Biochemist: The target is a bacterial peptidase M15B domain-containing protein: MTRTTLAAWRAMRAAARNDSIELQLVSAYRSVAYQCDVIERKLAAGRSIDEILRVNAPPGHSEHHTGRALDLTSPGVEALTEAFETTDAFAWLSRRAEAFGFALSYPRDNPEGIDYEPWHWARHANPA

The starting design is a 64-residue minibinder: MTEKELREEFLKLLRDPRIRTTPGPESSRKEFNRRLKSYRKKGKSSKEIALFVVEFYYDFLARQ

Computed backbone of the complex, before any changes:
């Protein structure tokens, strides 16, 4: 992740801990080359392009390439599932993440047409 | 092209240094996602989706 995003993440995680919320980082920055390697492995395992891209962003076209995106979880739920929306951590993020510059990138019915991802939070591209 | 041939073509694209080192702009990411979802909503086959994906990357390379 970028230096600015790292500072914001550390501040947000500390604030969450003060409210007895444990935020856990599943993933953040992904290089285009890294994502290419992920997809290549799945192709070699015999999976179709359609099948792979249902659960993996096309290389070069993921918000994780910006260094502003975080995949978050908390204790007691399986990472990267919709179950995260039921947690106290998600409720906390919904109230407090904006104060640290983070927003939910893919809410239900988002304009990009991406499926709902309650774990995927990204820092705004900074004009200030 | 068969779906097997499209998978092989996609693999070549993933190994191309121009693809591996260059993130697309935000507008390209949004366009890719919208079109892919539209294809799936219309019930396009796995092969038709593979063709769309391969062609999207060739178009991306053509734009540099």
């Amino acid at each position: 992740m970028t230096r600015t995003t790292l500072a914001a993440w550390r501040a947000m995680r500390a604030a969450a801990r003060n409210d007895s919320i444990e935020l856990q980082l599943v993933s953040a920055y992904r290089s285009v080359a890294y994502q290419c390697d992920v997809i290549e492995r799945k192709l070699a395992a015999g999976r179709s392009i359609d099948e792979i891209l249902r659960v993996n962003a096309p290389p070069g076209h993921s918000e994780h390439h910006t260094g502003r995106a975080l995949d978050l979880t908390s204790p007691g739920v399986e990472a990267l599932t919709e179950a995260f929306e039921t947690t106290d951590a998600f409720a906390w993020l919904s109230r407090r993440a904006e104060a640290f510059g983070f927003a939910l990138s893919y809410p239900r019915d988002n304009p990009e047409g991406i499926d709902y991802e309650p774990w995927h939070w990204a820092r705004h591209a900074n004009p200030a | 092209m068969t779906e097997k041939e499209l998978r092989e073509e996609f693999l070549k694209l993933l190994r191309d240094p121009r693809i591996r080192t260059t993130p697309g702009p935000e507008s390209s990411r949004k366009e890719f996602n919208r079109r892919l979802k539209s294809y799936r909503k219309k019930g396009k086959s796995s092969k038709e989706i593979a063709l769309f994906v391969v062609e999207f990357y060739y178009d991306f390379l053509a734009r540099q």

Where do they meet?

Structural biologist: The binder's first helix lies against target Ile39, Glu40, Leu43 and Ile49. Its third and fourth helices reach target Asp50 to Arg54 and the loop from Pro58 to Ser62, and the third also meets Glu112 to Ile114. All structures and binding effects here are computed, not measured, and may be mistaken.

Biochemist: Does Y57V, in the fourth helix, hurt binding?

Structural biologist: Yes, predicted binding suffers. Tyr57 hydrogen-bonds to the backbone of target Pro59 and rests against Pro59 and His61. Valine only grazes target Pro58, probably being too short, and has no hydroxyl to offer.

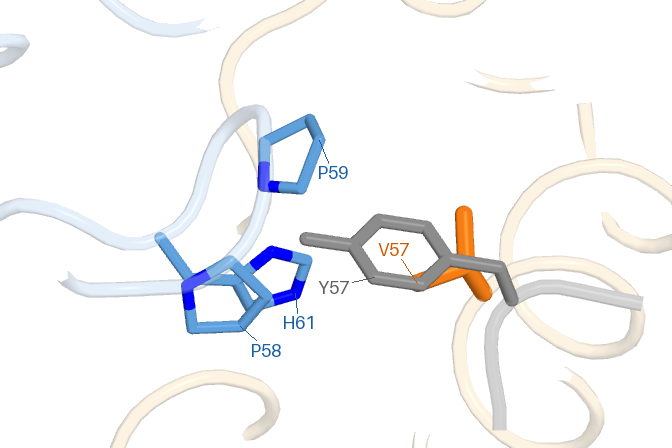
Y57V near target Pro58, Pro59 and His61, with the old side chain gray, the new one orange and target residues blue. The close-ups each come from a single predicted structure, whose polar contacts are dashed; the text counts only contacts that most of the models share.

Biochemist: With N33K, in the third helix, does the binder become less sticky?

Structural biologist: No, it is modelled as about equally sticky. Lysine keeps asparagine's contact with target Ile114, reaches Tyr106 and forms a salt bridge with Glu117. Meanwhile, binder Lys30 replaces Arg29 in pairing with target Glu112. None of this earns it a place.

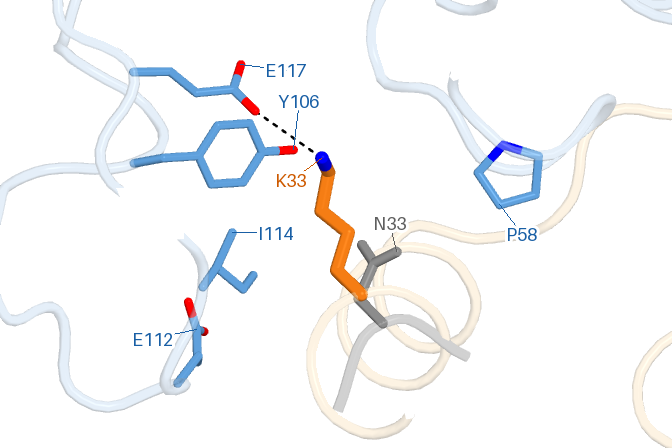
N33K among target Pro58, Tyr106, Glu112, Ile114 and Glu117.

Biochemist: Would P23I, in the loop before that helix, leave binding unaffected?

Structural biologist: Essentially, in the prediction. Proline touches target Val32, whereas isoleucine touches His65, apparently an even trade. Proline stays.

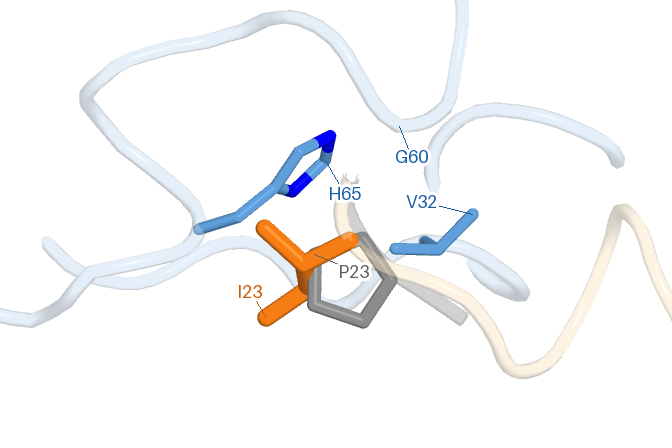
P23I with target Val32, Gly60 and His65.

Biochemist: Does F32V, in the third helix, help or harm?

Structural biologist: Neither, by the prediction. Valine meets target Pro58 and His61 just as phenylalanine does, so a smaller nonpolar group seems sufficient. The starting design remains the running best.

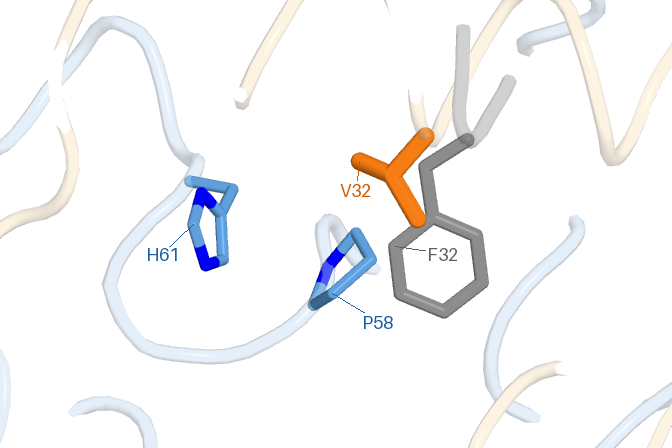
F32V beside target Pro58 and His61.

Biochemist: Does binding rise after I19Y, in the second helix?

Structural biologist: No, it is expected to fall, so Ile19 stays. Isoleucine brushes target Val32 and Cys36, and tyrosine only Val32. Such faint contacts hardly explain the drop.

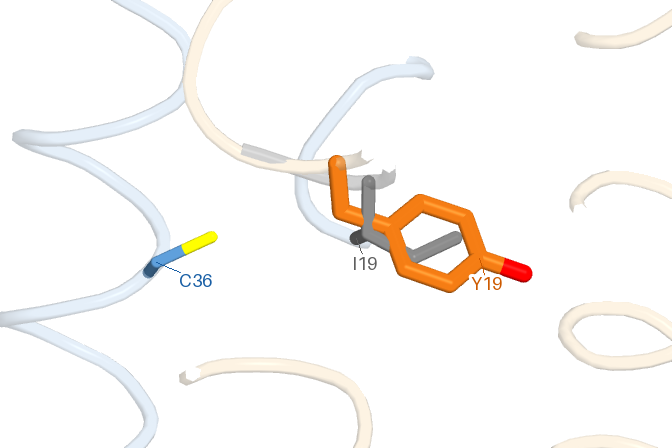
I19Y near target Cys36.

Biochemist: Would R40L, in the third helix, disrupt binding?

Structural biologist: No, it enhances predicted binding and becomes the running best. Arginine forms a salt bridge and a backbone hydrogen bond with target Asp50, but also puts its positive charge beside target Arg54. Leucine gives up those bonds and still lies against Arg54. Removing the repulsion may outweigh the loss. Binder Leu36 also gains contact with target Leu53, and binder Asn33 bonds to the backbone of target His61.

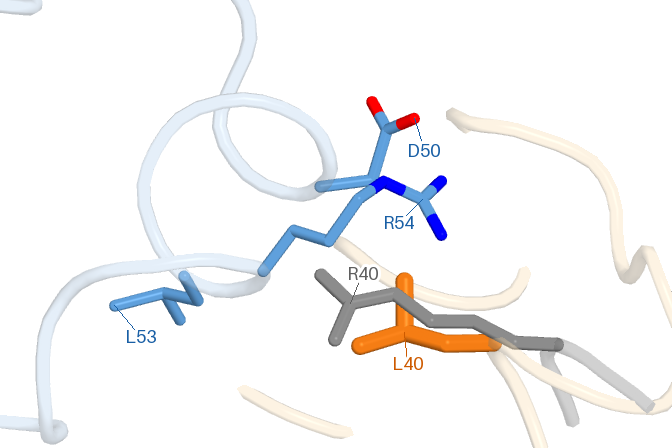
R40L with target Asp50, Leu53 and Arg54.

Biochemist: Does F56H, in the fourth helix, hurt that design?

Structural biologist: Yes, the predicted loss is large, though the mutant can't be placed reliably on the target, so its contacts are unknown. Phe56 only skims target His61. Perhaps it supports the binder's own fold in a way the more polar histidine cannot. It stays.

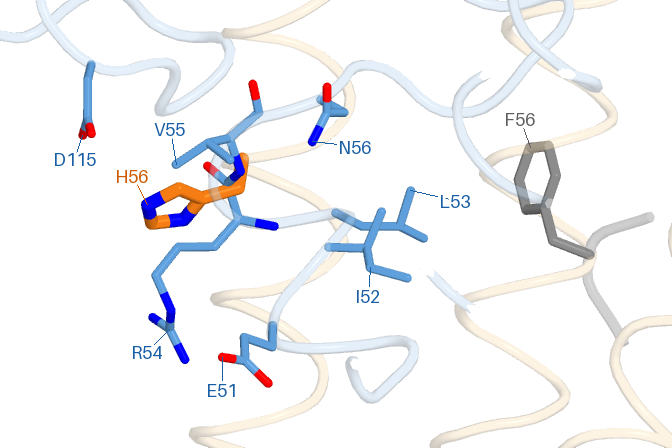
F56H laid onto the earlier design's pose, with target Glu51 to Asn56 and Asp115.

Biochemist: Is the binder less sticky with R7F, in the first helix?

Structural biologist: Yes, less sticky in the model. Arg7 hydrogen-bonds to the backbone of target Leu43 and Arg47. Phenylalanine still touches Leu43 but cannot donate those bonds, which likely accounts for the loss. Arginine is kept.

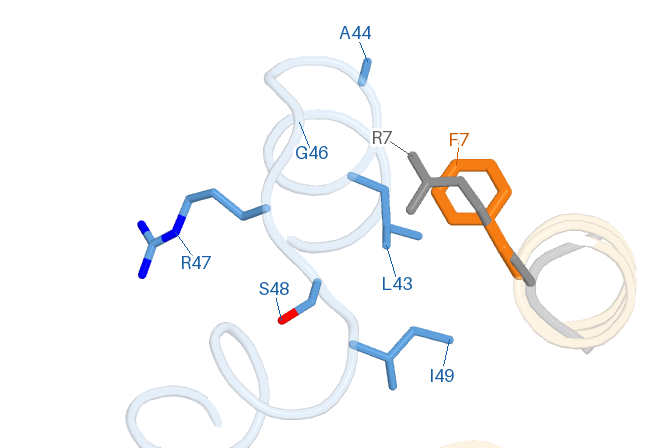
R7F with target Leu43, Ala44 and Gly46 to Ile49.

Biochemist: Is it true that P25S, in the loop, leaves binding unaffected?

Structural biologist: No, predicted binding rises, and the running best now carries R40L and P25S. Neither residue touches the target steadily, and binder Tyr57 even loses contact with target His61, so the contacts don't explain the gain. Serine might let the loop settle more easily.

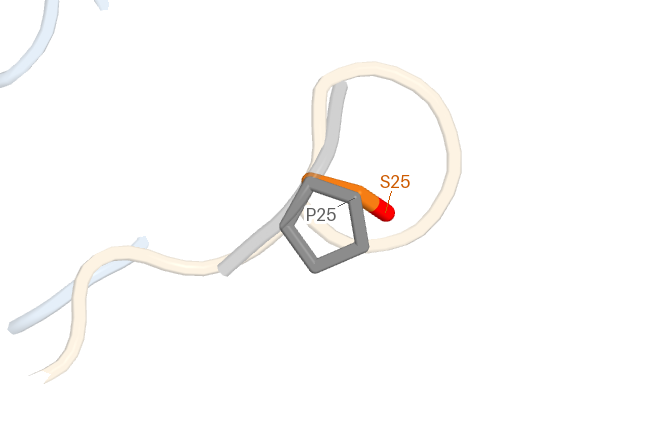
P25S, with no target residue close enough to be drawn.

Biochemist: Tell me plainly whether L36Y, in the third helix, helps or harms.

Structural biologist: It harms predicted binding greatly, so Leu36 stays. Both residues touch target Leu53, and tyrosine adds hydrogen bonds to Asp50 and the backbone of Arg54. However, binder Glu26 loses its salt bridge with target Arg68. The larger ring may force a poorer fit, though the contacts alone don't explain so large a drop.

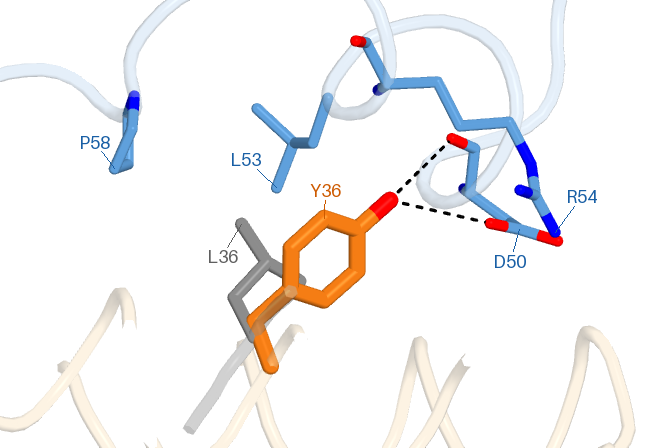
L36Y among target Asp50, Leu53, Arg54 and Pro58.

Biochemist: Does binding rise with G24N, in the loop?

Structural biologist: No, computed binding falls. Asparagine preserves glycine's backbone hydrogen bond with target Gly60 and adds a bond to His61, but binder Ser28 loses its own bond to that histidine. Glycine may suit this close approach because it allows backbone angles that most residues resist. It is retained.

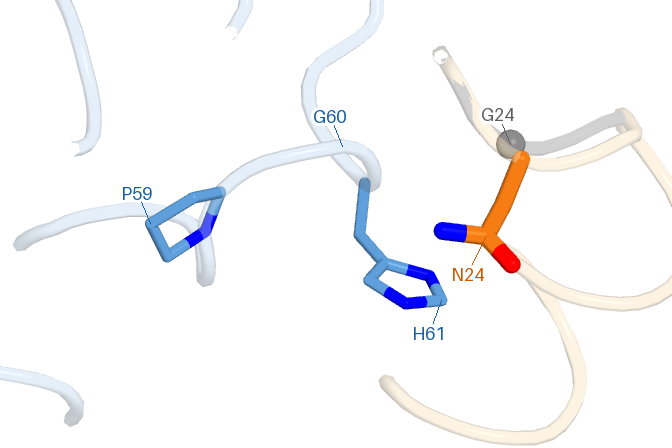
G24N beside target Pro59, Gly60 and His61.

Biochemist: Back at position 32, would F32Y disrupt binding?

Structural biologist: Yes, predicted binding weakens, and Phe32 stays. The ring still meets target Pro58 and His61, but the bond from binder Ser28 to His61 again disappears. Since valine is tolerated, the trouble may be the added polarity or length of the hydroxyl.

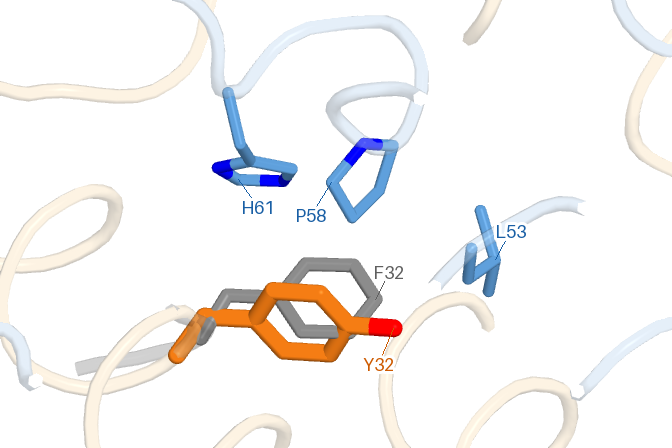
F32Y with target Leu53, Pro58 and His61.

Biochemist: Does K37H, in the third helix, hurt binding?

Structural biologist: No, it is predicted to help, and it joins the running best. Histidine loses lysine's hydrogen bond to the backbone of target Arg54 but keeps the contacts with Gly113 and Ile114. Binder Asn33 now bonds to target Glu112, and binder Leu40 reaches target Asp50. Those gains also appear with F32Y, so they can't be the whole explanation. A mostly neutral side chain may sit better near Arg54.

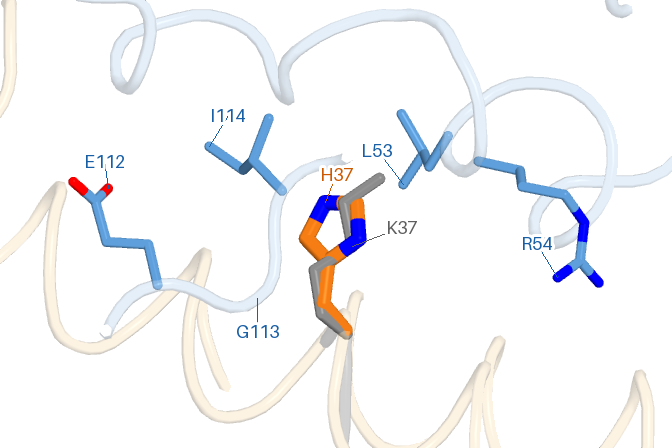
K37H with target Leu53, Arg54, Glu112, Gly113 and Ile114.

Biochemist: With F10Y, in the first helix, does the binder become less sticky?

Structural biologist: No, it is expected to stick about as well. Either ring lies against target Ile39, Leu43 and Ile49, and the hydroxyl finds no partner on the target. Phenylalanine remains.

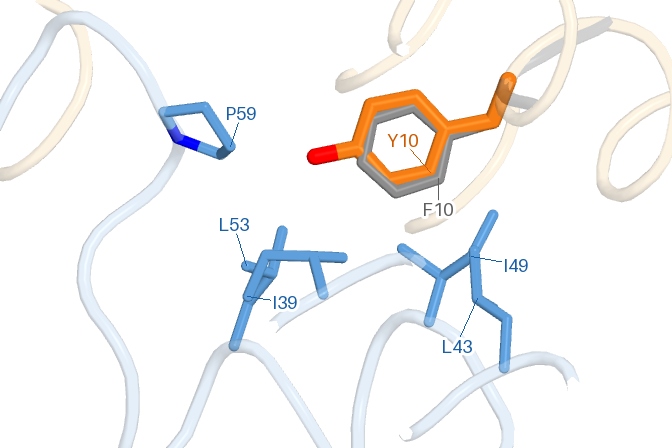
F10Y among target Ile39, Leu43, Ile49, Leu53 and Pro59.

Biochemist: Would P23V, in the loop, leave binding unaffected?

Structural biologist: Yes, predicted binding is much the same. Like isoleucine, valine exchanges target Val32 for His65, suggesting that either nonpolar contact will do. Proline stays again.

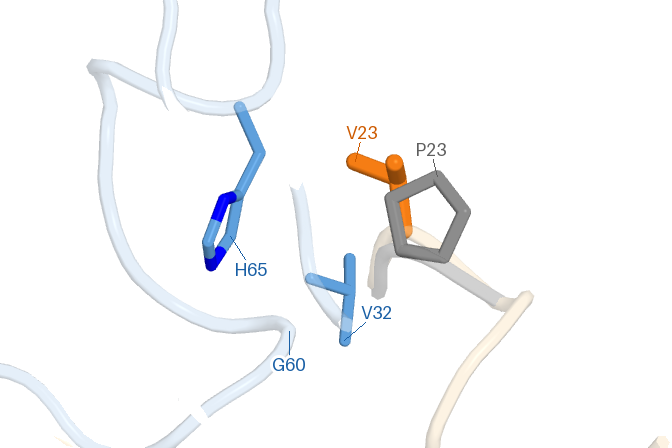
P23V with target Val32, Gly60 and His65.

Biochemist: Does R15K, in the first helix, help or harm?

Structural biologist: Neither, really, in the model. Lysine preserves the salt bridge with target Glu40, so either positive side chain seems to serve. Arg15 is kept.

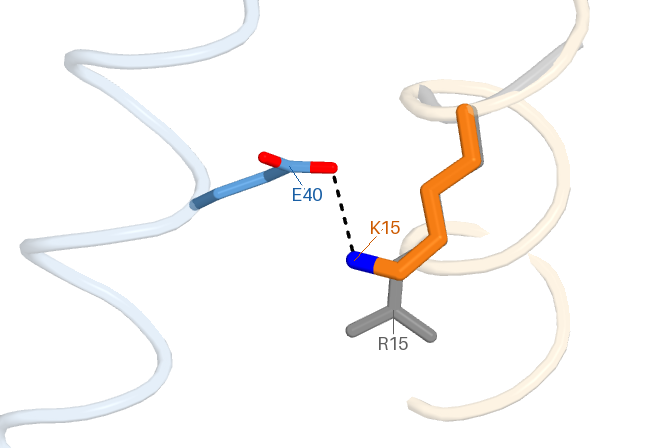
R15K beside target Glu40.

Biochemist: Does binding rise after L40I, in the third helix?

Structural biologist: No, it stays flat in the prediction, and leucine remains. Isoleucine loses contact with target Asp50 but still meets Arg54. Both side chains are uncharged, which fits the idea that R40L relieves repulsion.

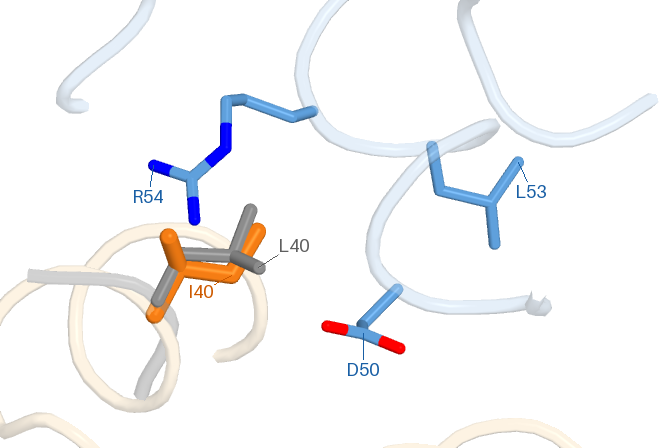
L40I with target Asp50, Leu53 and Arg54.

Biochemist: Which design is best overall?

Structural biologist: The one carrying P25S, K37H and R40L. Its predicted binding is far better than the starting design's, and its interface is modelled with confidence.

Its sequence is: MTEKELREEFLKLLRDPRIRTTPGSESSRKEFNRRLHSYLKKGKSSKEIALFVVEFYYDFLARQ

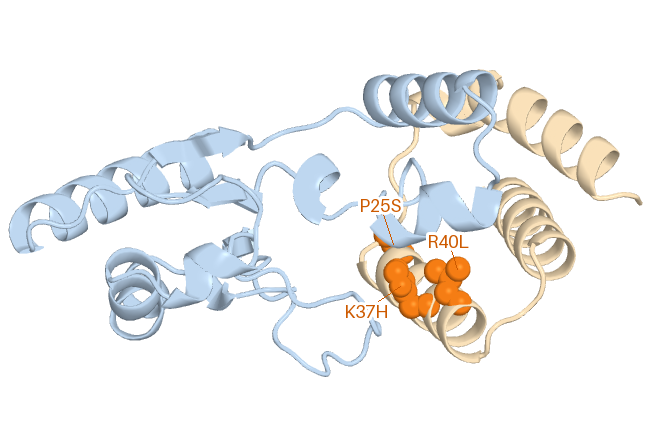
The final complex, with the target pale blue, the binder pale orange and the side chains that differ from the start as orange spheres.

Biochemist: So what does this target want from a binder?

Structural biologist: On the first helix, the predictions favor a hydrogen-bond donor such as Arg7 for the backbone of target Leu43 and Arg47. An aromatic at 10, with Leu11 and Leu14, covers the nonpolar patch around target Ile39 and Leu43, while arginine or lysine at 15 pairs with target Glu40.

Facing the target's Pro58 to His61 loop, they favor binder Gly24, a nonpolar residue at 32 and Tyr57. Near target Leu53 and Arg54, they favor binder Leu36, His37 and leucine or isoleucine at 40. Ser25, Ile19 and Phe56 are preferred too, despite little direct contact.

They argue against positive charge beside target Arg54, tyrosine at binder positions 19, 32 or 36, asparagine at 24, histidine at 56, and giving up the hydrogen bonds at 7 and 57. Extra bonds alone are a poor guide: L36Y and G24N both add them and are predicted to bind worse.